The surface this binder covered was a compact patch on the small subunit of exodeoxyribonuclease 7 from Cyanophyceae: the end of one helix, a short loop, and the largely hydrophobic face of the next helix. The binder was a nanobody. Every structure and outcome here was predicted by computation, and none was checked by experiment.

Here is the target sequence: MSDSTRTSRRKSASVPNQEAWNYEVTVAKVEAIVNKIESGEMELASVFDEFNAAIEYLRQCENFLAQKRQQMNLVIHTLAEETESF

And the starting nanobody: QVQLVESGGGLVQAGGSLRLSCAASGRGFIELVAGWFRQAPGKERDIVAAIVWSTGRAYYADSVKGRFTISRDNAKNTVYLQMNSLKPEDTAVYYCNALLIPSETGESYYSWGQGTQVTVSS

Backbone model:
Amino acid sequence: MSDSTRTSRRKSASVPNQEAWNYEVTVAKVEAIVNKIESGEMELASVFDEFNAAIEYLRQCENFLAQKRQQMNLVIHTLAEETESF
Amino acid sequence: QVQLVESGGGLVQAGGSLRLSCAASGRGFIELVAGWFRQAPGKERDIVAAIVWSTGRAYYADSVKGRFTISRDNAKNTVYLQMNSLKPEDTAVYYCNALLIPSETGESYYSWGQGTQVTVSS
Repeated sequence: MSDSTRTSRRKSASVPNQEAWNYEVTVAKVEAIVNKIESGEMELASVFDEFNAAIEYLRQCENFLAQKRQQMNLVIHTLAEETESF
Repeated sequence: QVQLVESGGGLVQAGGSLRLSCAASGRGFIELVAGWFRQAPGKERDIVAAIVWSTGRAYYADSVKGRFTISRDNAKNTVYLQMNSLKPEDTAVYYCNALLIPSETGESYYSWGQGTQVTVSS
């Protein structure tokens, strides 16, 4: 069986390209959209899609915070185990 | 799944008025944006008006400004389009569209109604 997918880690879409992603930048994008909505400066053609984009940015932020909480829990458990081995 | 149901369409003489309603049926969702689109025969569907649910801020296409008013009723989960000074060129099928978040999934999606015919005779 020849396996040509061996080299296609591609969509191995799990490449951490997200290293360019930034929490504070993403929050700023949400704030900009909210400001345009509240001021009435948003164009009619953009209202639905801009609002939907803000929701997606918020989901990204929530996922980031959840991951950081999980990482903190692991650190706390490790420290507790080290102190108990005394 | 939330269903949008339009009503209020019909035949009206030029200069007349109609009020369209779009009721969201279902439970456990938040509406973010609602709007009206229209499609005349042989043409693409064009956005007519939109309203941001939380603030009530409304947006209009230039062709309807001053004649049409979009509004919403939070208690009924209903969006309205008051159409005044109707012209034959307003003849189209009018569609309701909403951006929704179901409380249980938190994943936003667009929902479309099936449309209501508006015919303006000269």

I number residues sequentially along each chain, not by an antibody scheme. At the start, the target's Phe48 was surrounded by the binder's Val33, Phe37, Ile47, Asn97 and Tyr110. The target's Phe51 met the binder's Leu32, Val33, Val52 and Leu99. To one side, CDR2 formed hydrogen bonds with the target's backbone at Ile37 and Glu38, and to the other, CDR3 bonded to the target's Asp49 and Asn52.

A script chose the substitutions. Each mutant was built on and compared with the best design so far, which I call the reference.

## Mutant 1: positions 59 and 97

For Tyr59 to Val together with Asn97 to Tyr, the predicted change in binding was a large decrease. In CDR2, Tyr59 had hydrogen-bonded to the target's Ile37 backbone and lain against Gly40, Met42, Leu44 and Val47. In CDR3, Asn97 had touched the target's Phe48. The mutant could not be placed reliably on the target. Valine lacks tyrosine's reach and hydroxyl, but this pair could not separate the two effects.

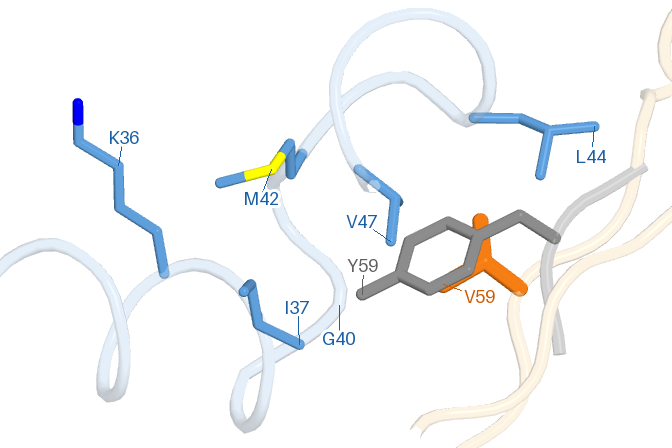
Tyr59 to Val near the target's Ile37, Met42, Leu44 and Val47, with the old side chain gray, the new one orange and target residues blue. Dashes in these pictures mark polar contacts in a single prediction; a bond that most other predictions lack is treated as absent in the text.

## Mutant 2: position 57

Bearing the Arg57 to Gln substitution, the binder was predicted to bind with about the same strength. This CDR2 arginine had bonded to the target's Glu38 backbone and rested on Glu38 and Gly40. Glutamine kept only the Gly40 contact, which suggested that the charge and hydrogen bond were dispensable. The starting design remained the reference.

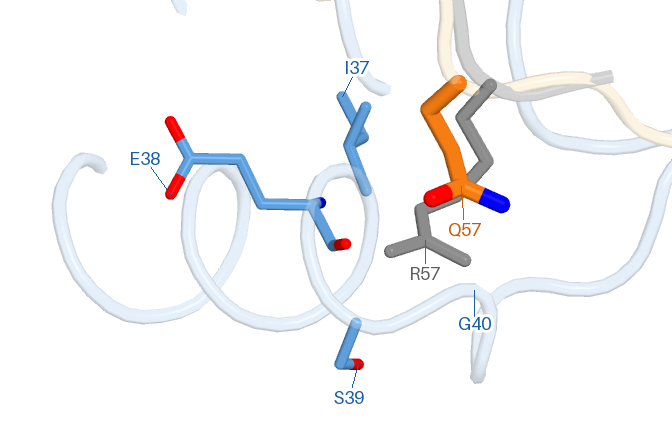
Arg57 to Gln beside the target's Glu38, Ser39 and Gly40.

## Mutant 3: positions 57 and 110

With Arg57 to Phe and Tyr110 to Phe, the binder was expected to bind far less tightly. Tyr110, in CDR3, had pressed against the target's Phe48 and Asn52 and hydrogen-bonded to Asp49 and the Phe48 backbone. No convincing complex emerged. Both positions lost their side chain's ability to form hydrogen bonds, and either could have been responsible.

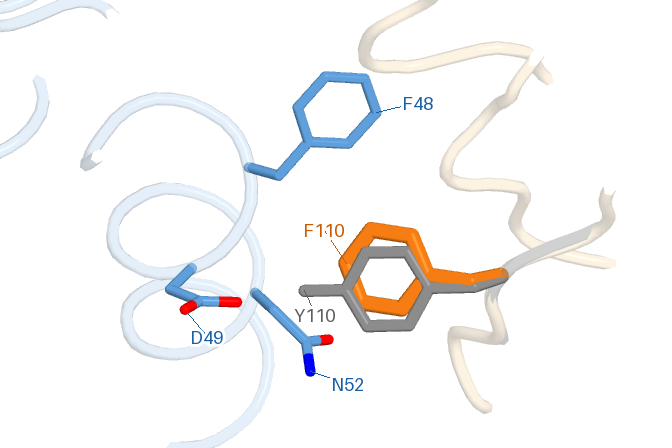
Tyr110 to Phe, overlaid on the reference pose, with the target's Phe48, Asp49 and Asn52.

## Mutant 4: position 97

For Asn97 to Tyr alone, the computed change in binding was an increase, and this mutant became the reference. Like asparagine, tyrosine touched the target's Phe48, while the binder's framework Phe37 lost its contact there. Plausibly, the larger ring made a better partner for that aromatic side chain. This also pointed to Tyr59 to Val as the problem in the first mutant.

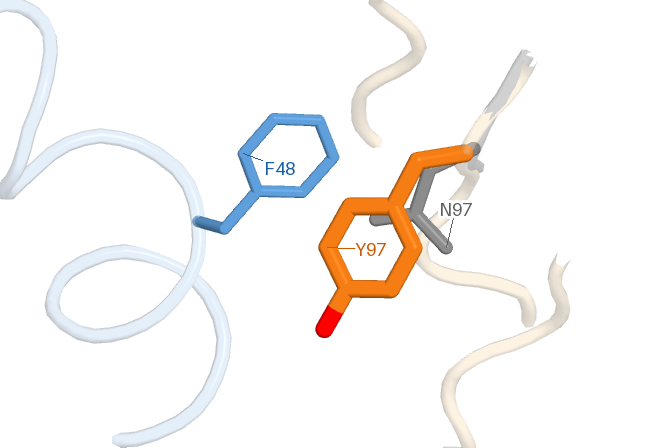
Asn97 to Tyr beside the target's Phe48.

## Mutant 5: positions 52 and 108

Carrying Val52 to Trp and Ser108 to Tyr, the binder was predicted to bind much less strongly. Val52, in CDR2, had only grazed the target's Ile37, Val47 and Phe51 in the reference, and Ser108, in CDR3, had hydrogen-bonded to the target's Asn52. The mutant's placement was uncertain. Either large ring may have crowded the interface, or the serine's bond may have been missed.

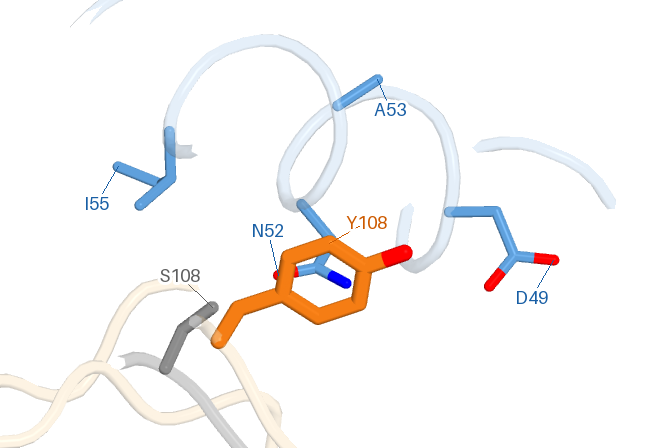
Ser108 to Tyr, overlaid on the reference pose, near the target's Asp49, Asn52 and Ile55.

## Mutant 6: positions 33 and 106

With Val33 to Leu and Gly106 to Ser, binding was expected to be far weaker. Val33, in CDR1, had nestled among the target's Val47, Phe48 and Phe51, while Gly106, in CDR3, had just brushed the target's Arg59. There was no dependable structure to inspect, so crowding at the centre and a less flexible CDR3 were both possible explanations.

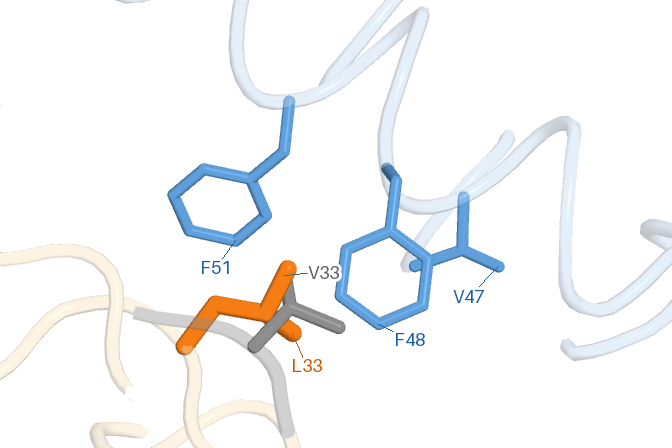
Val33 to Leu among the target's Val47, Phe48 and Phe51.

## Mutant 7: position 97

For Tyr97 to Phe, the predicted change in binding was a steep drop. Only a hydroxyl was removed from the ring against the target's Phe48, yet the binder no longer had a well-defined position. An aromatic ring alone was apparently not enough, though the contacts showed no hydrogen bond from that hydroxyl to the target to explain why.

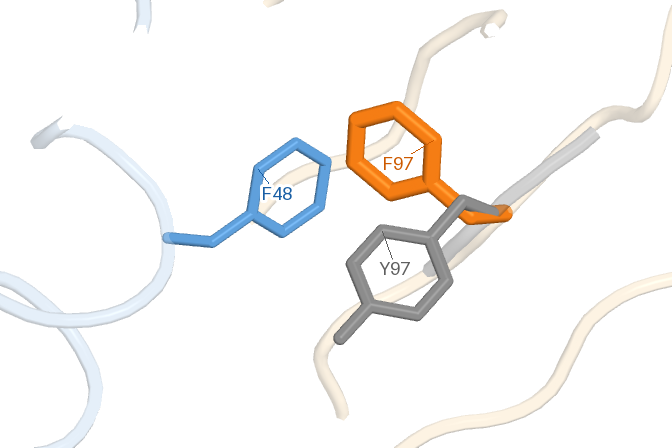
Tyr97 to Phe, overlaid on the reference pose, beside the target's Phe48.

## Mutant 8: position 33

Bearing only the Val33 to Leu substitution, the binder was predicted to bind much less strongly. Valine's fit against the target's Val47, Phe48 and Phe51 gave way to an unreliable complex, so leucine did harm even without the change at binder position 106. Both side chains are hydrophobic, which suggested a problem of size or branching.

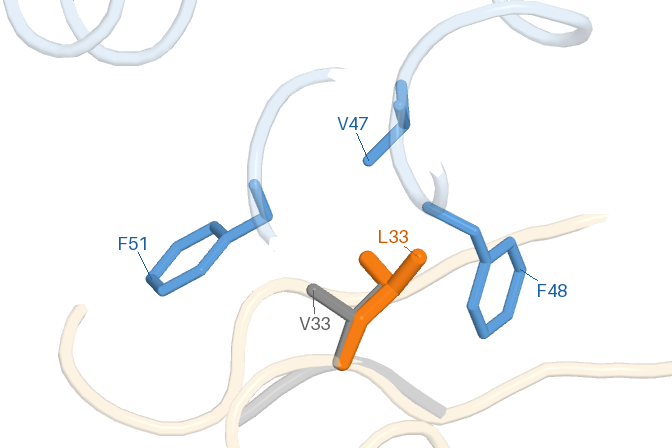
Val33 to Leu, overlaid on the reference pose, with the target's Val47, Phe48 and Phe51.

## Mutant 9: position 33

With Val33 to Met, the binder was expected to bind far less tightly. Methionine is unbranched and can often adapt to an awkward pocket, but it gave no credible arrangement on the hydrophobic patch that valine had covered. Taken with leucine, this suggested there was little room for a longer side chain.

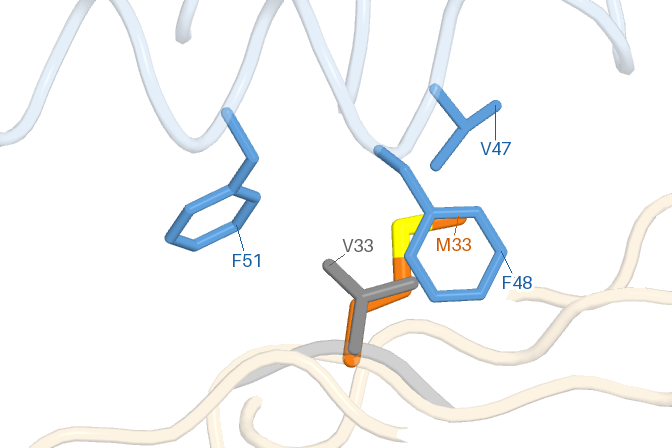
Val33 to Met, overlaid on the reference pose, with the target's Val47, Phe48 and Phe51.

## Mutant 10: position 50

For Ala50 to Ser, the computed change in binding was a large decrease. This CDR2 alanine had made only glancing contact with the target's Leu44 and Phe48, and the mutant's contacts could not be established. A hydroxyl in such hydrophobic surroundings may have had to shed water without finding a new partner.

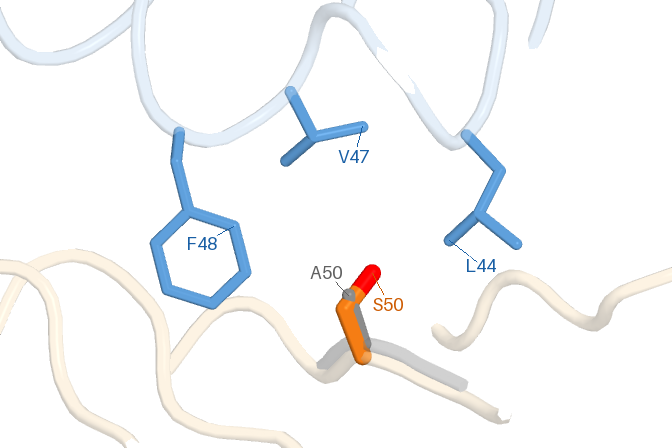
Ala50 to Ser, overlaid on the reference pose, near the target's Leu44, Val47 and Phe48.

## Mutant 11: positions 33 and 57

Carrying Val33 to Ala and Arg57 to Leu, the binder was predicted to bind much less strongly. Its position on the target was left unresolved. Alanine may have opened a gap where valine had met the target's Val47, Phe48 and Phe51. Leucine, meanwhile, could not replace arginine's hydrogen bonds, which in this reference reached the target's backbone at Ile37 and Glu38. Neither substitution could be singled out.

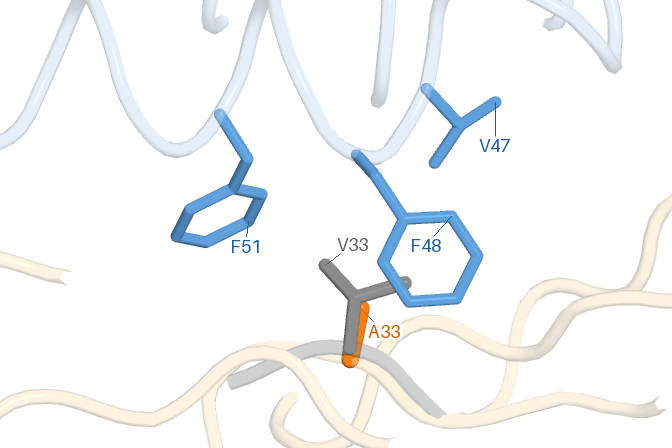
Val33 to Ala, overlaid on the reference pose, with the target's Val47, Phe48 and Phe51.

## Mutant 12: position 32

With Leu32 to Trp, the binder was expected to hold the target far less tightly. This CDR1 leucine had lain across the target's Phe51 and Ile55, one helical turn apart. Tryptophan yielded no trustworthy complex, perhaps because its broad, rigid ring could not fit the same space.

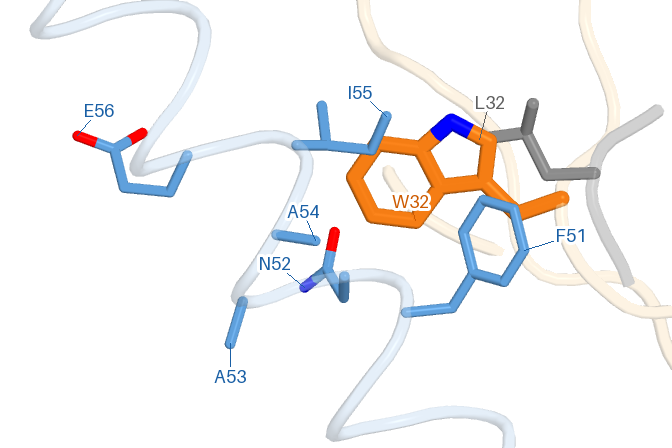
Leu32 to Trp, overlaid on the reference pose, near the target's Phe51 and Ile55.

## Mutant 13: position 55

For Thr55 to Asn, the predicted change in binding was an increase. This CDR2 threonine had made no consistent contact, whereas asparagine leaned on the target's Glu38 and hydrogen-bonded to its backbone, probably because the amide reached farther.

Other binder residues adjusted too. Ser54 gained a hydrogen bond to the target's Glu38, and Arg57 traded its bond to the target's Ile37 backbone for one to that of Ser39. Ala50 settled onto the target's Phe48, while Val33 lost touch with the target's Val47. The reference now carried both Asn55 and Tyr97.

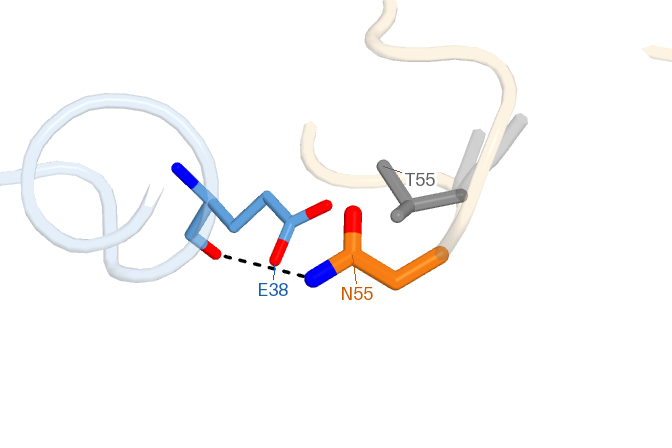
Thr55 to Asn beside the target's Glu38.

## Mutant 14: position 103

Bearing the Ser103 to Tyr substitution, the binder was predicted to bind with essentially unchanged strength. Neither side chain at this CDR3 position made lasting contact with the target, so the ring presumably had nothing to grip or disturb. It was not carried forward.

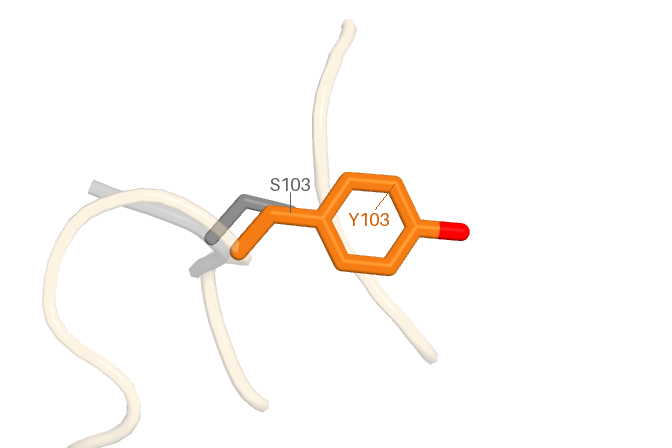
Ser103 to Tyr, with no target residue close enough to be drawn.

## Mutant 15: position 57

With Arg57 to Phe alone, the binder was expected to bind far less tightly. Arginine had run along the target's Glu38, Ser39 and Gly40, bonding to the backbone of the first two, and the mutant had no clear binding mode. Since glutamine had been tolerated earlier, I suspect that a rigid, nonpolar ring suited this polar turn poorly, more than that the charge was missed.

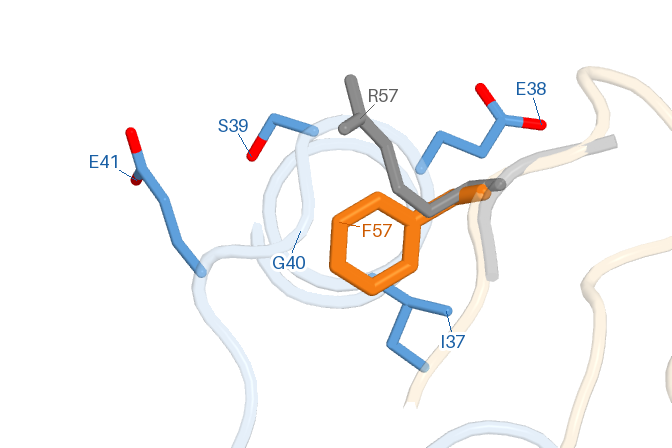
Arg57 to Phe, overlaid on the reference pose, beside the target's Glu38, Ser39 and Gly40.

## Mutant 16: positions 59 and 107

For Tyr59 to Ser with Glu107 to Tyr, the computed change in binding was a large decrease. The first substitution removed the ring that had spanned the target's Gly40, Met42, Leu44 and Val47. The second removed a salt bridge from CDR3 to the target's Arg59. The mutant could not be placed with confidence, and either loss might have accounted for that.

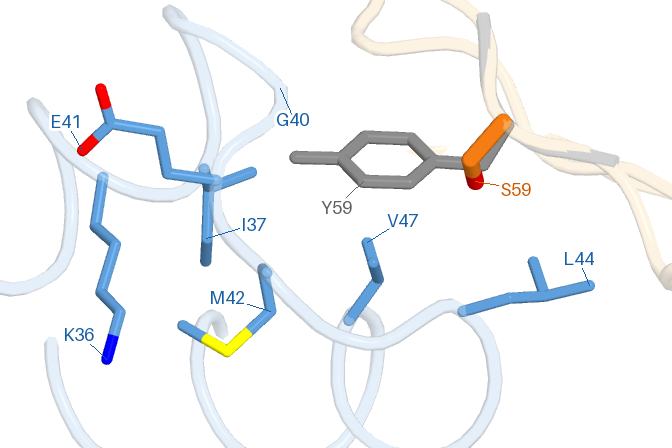
Tyr59 to Ser, overlaid on the reference pose, near the target's Ile37, Met42, Leu44 and Val47.

## Mutant 17: position 108

Bearing the Ser108 to Met substitution, the binder was predicted to bind much less strongly. Serine had hydrogen-bonded to the target's Asn52, and methionine, longer and without a hydroxyl, produced no reliable complex. A preference for a small polar residue would fit both this result and the earlier pair containing Ser108 to Tyr.

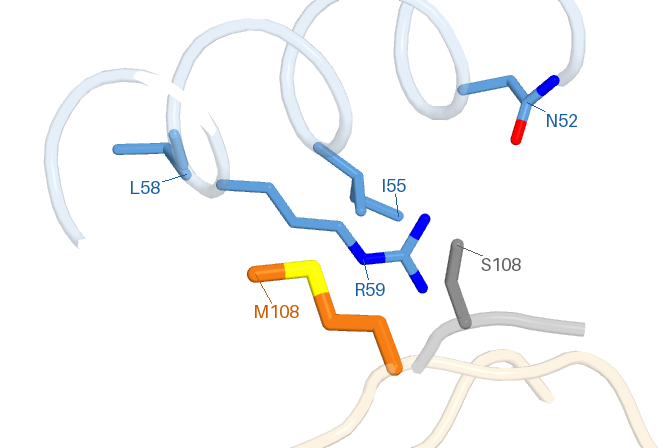
Ser108 to Met near the target's Asn52, Ile55, Leu58 and Arg59.

## Mutant 18: position 59

With Tyr59 to His, binding was expected to be far weaker, and no convincing arrangement was found. Histidine is aromatic and can form hydrogen bonds, but it is shorter and more polar than tyrosine. Like valine and serine, it probably could not both reach the target's Ile37 backbone and cover Met42, Leu44 and Val47.

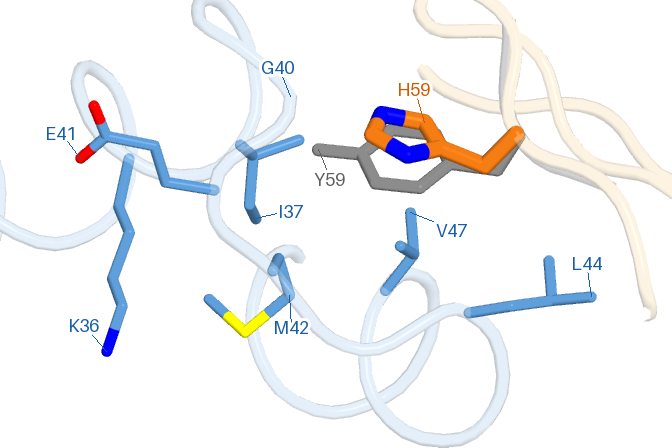
Tyr59 to His, overlaid on the reference pose, near the target's Ile37, Met42, Leu44 and Val47.

## Mutant 19: positions 57 and 102

For Arg57 to Gln with Pro102 to Asp, the predicted change in binding was an increase, and both were kept. Glutamine still lay along the target's Glu38, Ser39 and Gly40, without arginine's hydrogen bonds. Position 102, in CDR3, made no consistent contact before or after.

Elsewhere, the binder's Val33 regained the target's Val47, its Leu99 reached the target's Phe48, and its Thr105 backbone bonded to the target's Arg59, while its Tyr110 lost the bond to the Phe48 backbone. Replacing proline may have let CDR3 settle differently. However, Arg57 to Gln had been tested alone only in the starting design, so the credit belonged to the pair.

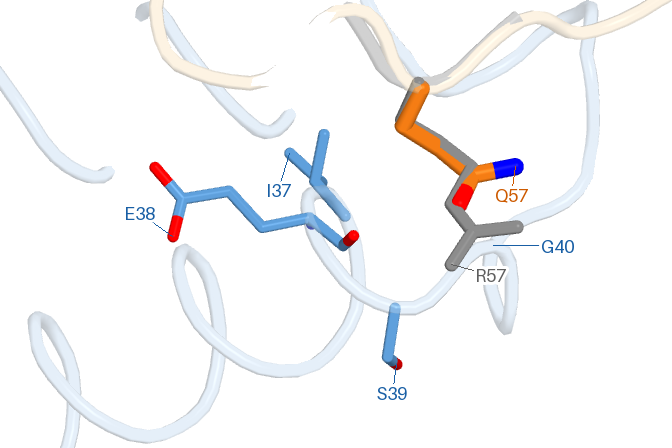
Arg57 to Gln beside the target's Glu38, Ser39 and Gly40.

## What the predictions favored

That mutant was the best design overall, carrying Thr55 to Asn, Arg57 to Gln, Asn97 to Tyr and Pro102 to Asp. It was predicted to bind far better than the start, although confidence in its interface was only moderate.

Here is its sequence: QVQLVESGGGLVQAGGSLRLSCAASGRGFIELVAGWFRQAPGKERDIVAAIVWSNGQAYYADSVKGRFTISRDNAKNTVYLQMNSLKPEDTAVYYCYALLIDSETGESYYSWGQGTQVTVSS

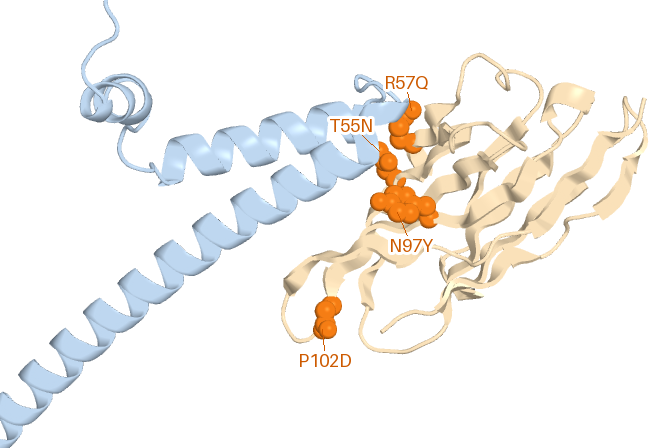
The whole final complex, with the target pale blue, the binder pale orange and the side chains that differ from the start as orange spheres.

So what did this target want? At the centre, the predictions favored a closely fitted hydrophobic cover for the target's Val47, Phe48, Phe51 and Ile55. On the binder, that meant leucine at 32, compact valine at 33, small nonpolar alanine at 50, and tyrosine, hydroxyl included, at 97. The binder's Ile47, Leu99 and Ile101 completed the cover but were never varied.

At the edges, they favored polar partners. Near the target's loop, these were the binder's Ser54, Asn55, glutamine or arginine at 57, and Tyr59, which combined a backbone hydrogen bond with broad packing. At the other end, the binder's small Ser108 bonded to the target's Asn52, the CDR3 backbone met the target's Arg59, and Tyr110, never changed alone, bonded to the target's Asp49.

The things to avoid in the binder, by these predictions, were extra bulk at 32, 33 or 108, a hydroxyl at 50, phenylalanine at 57 or 97, and a shorter side chain at 59.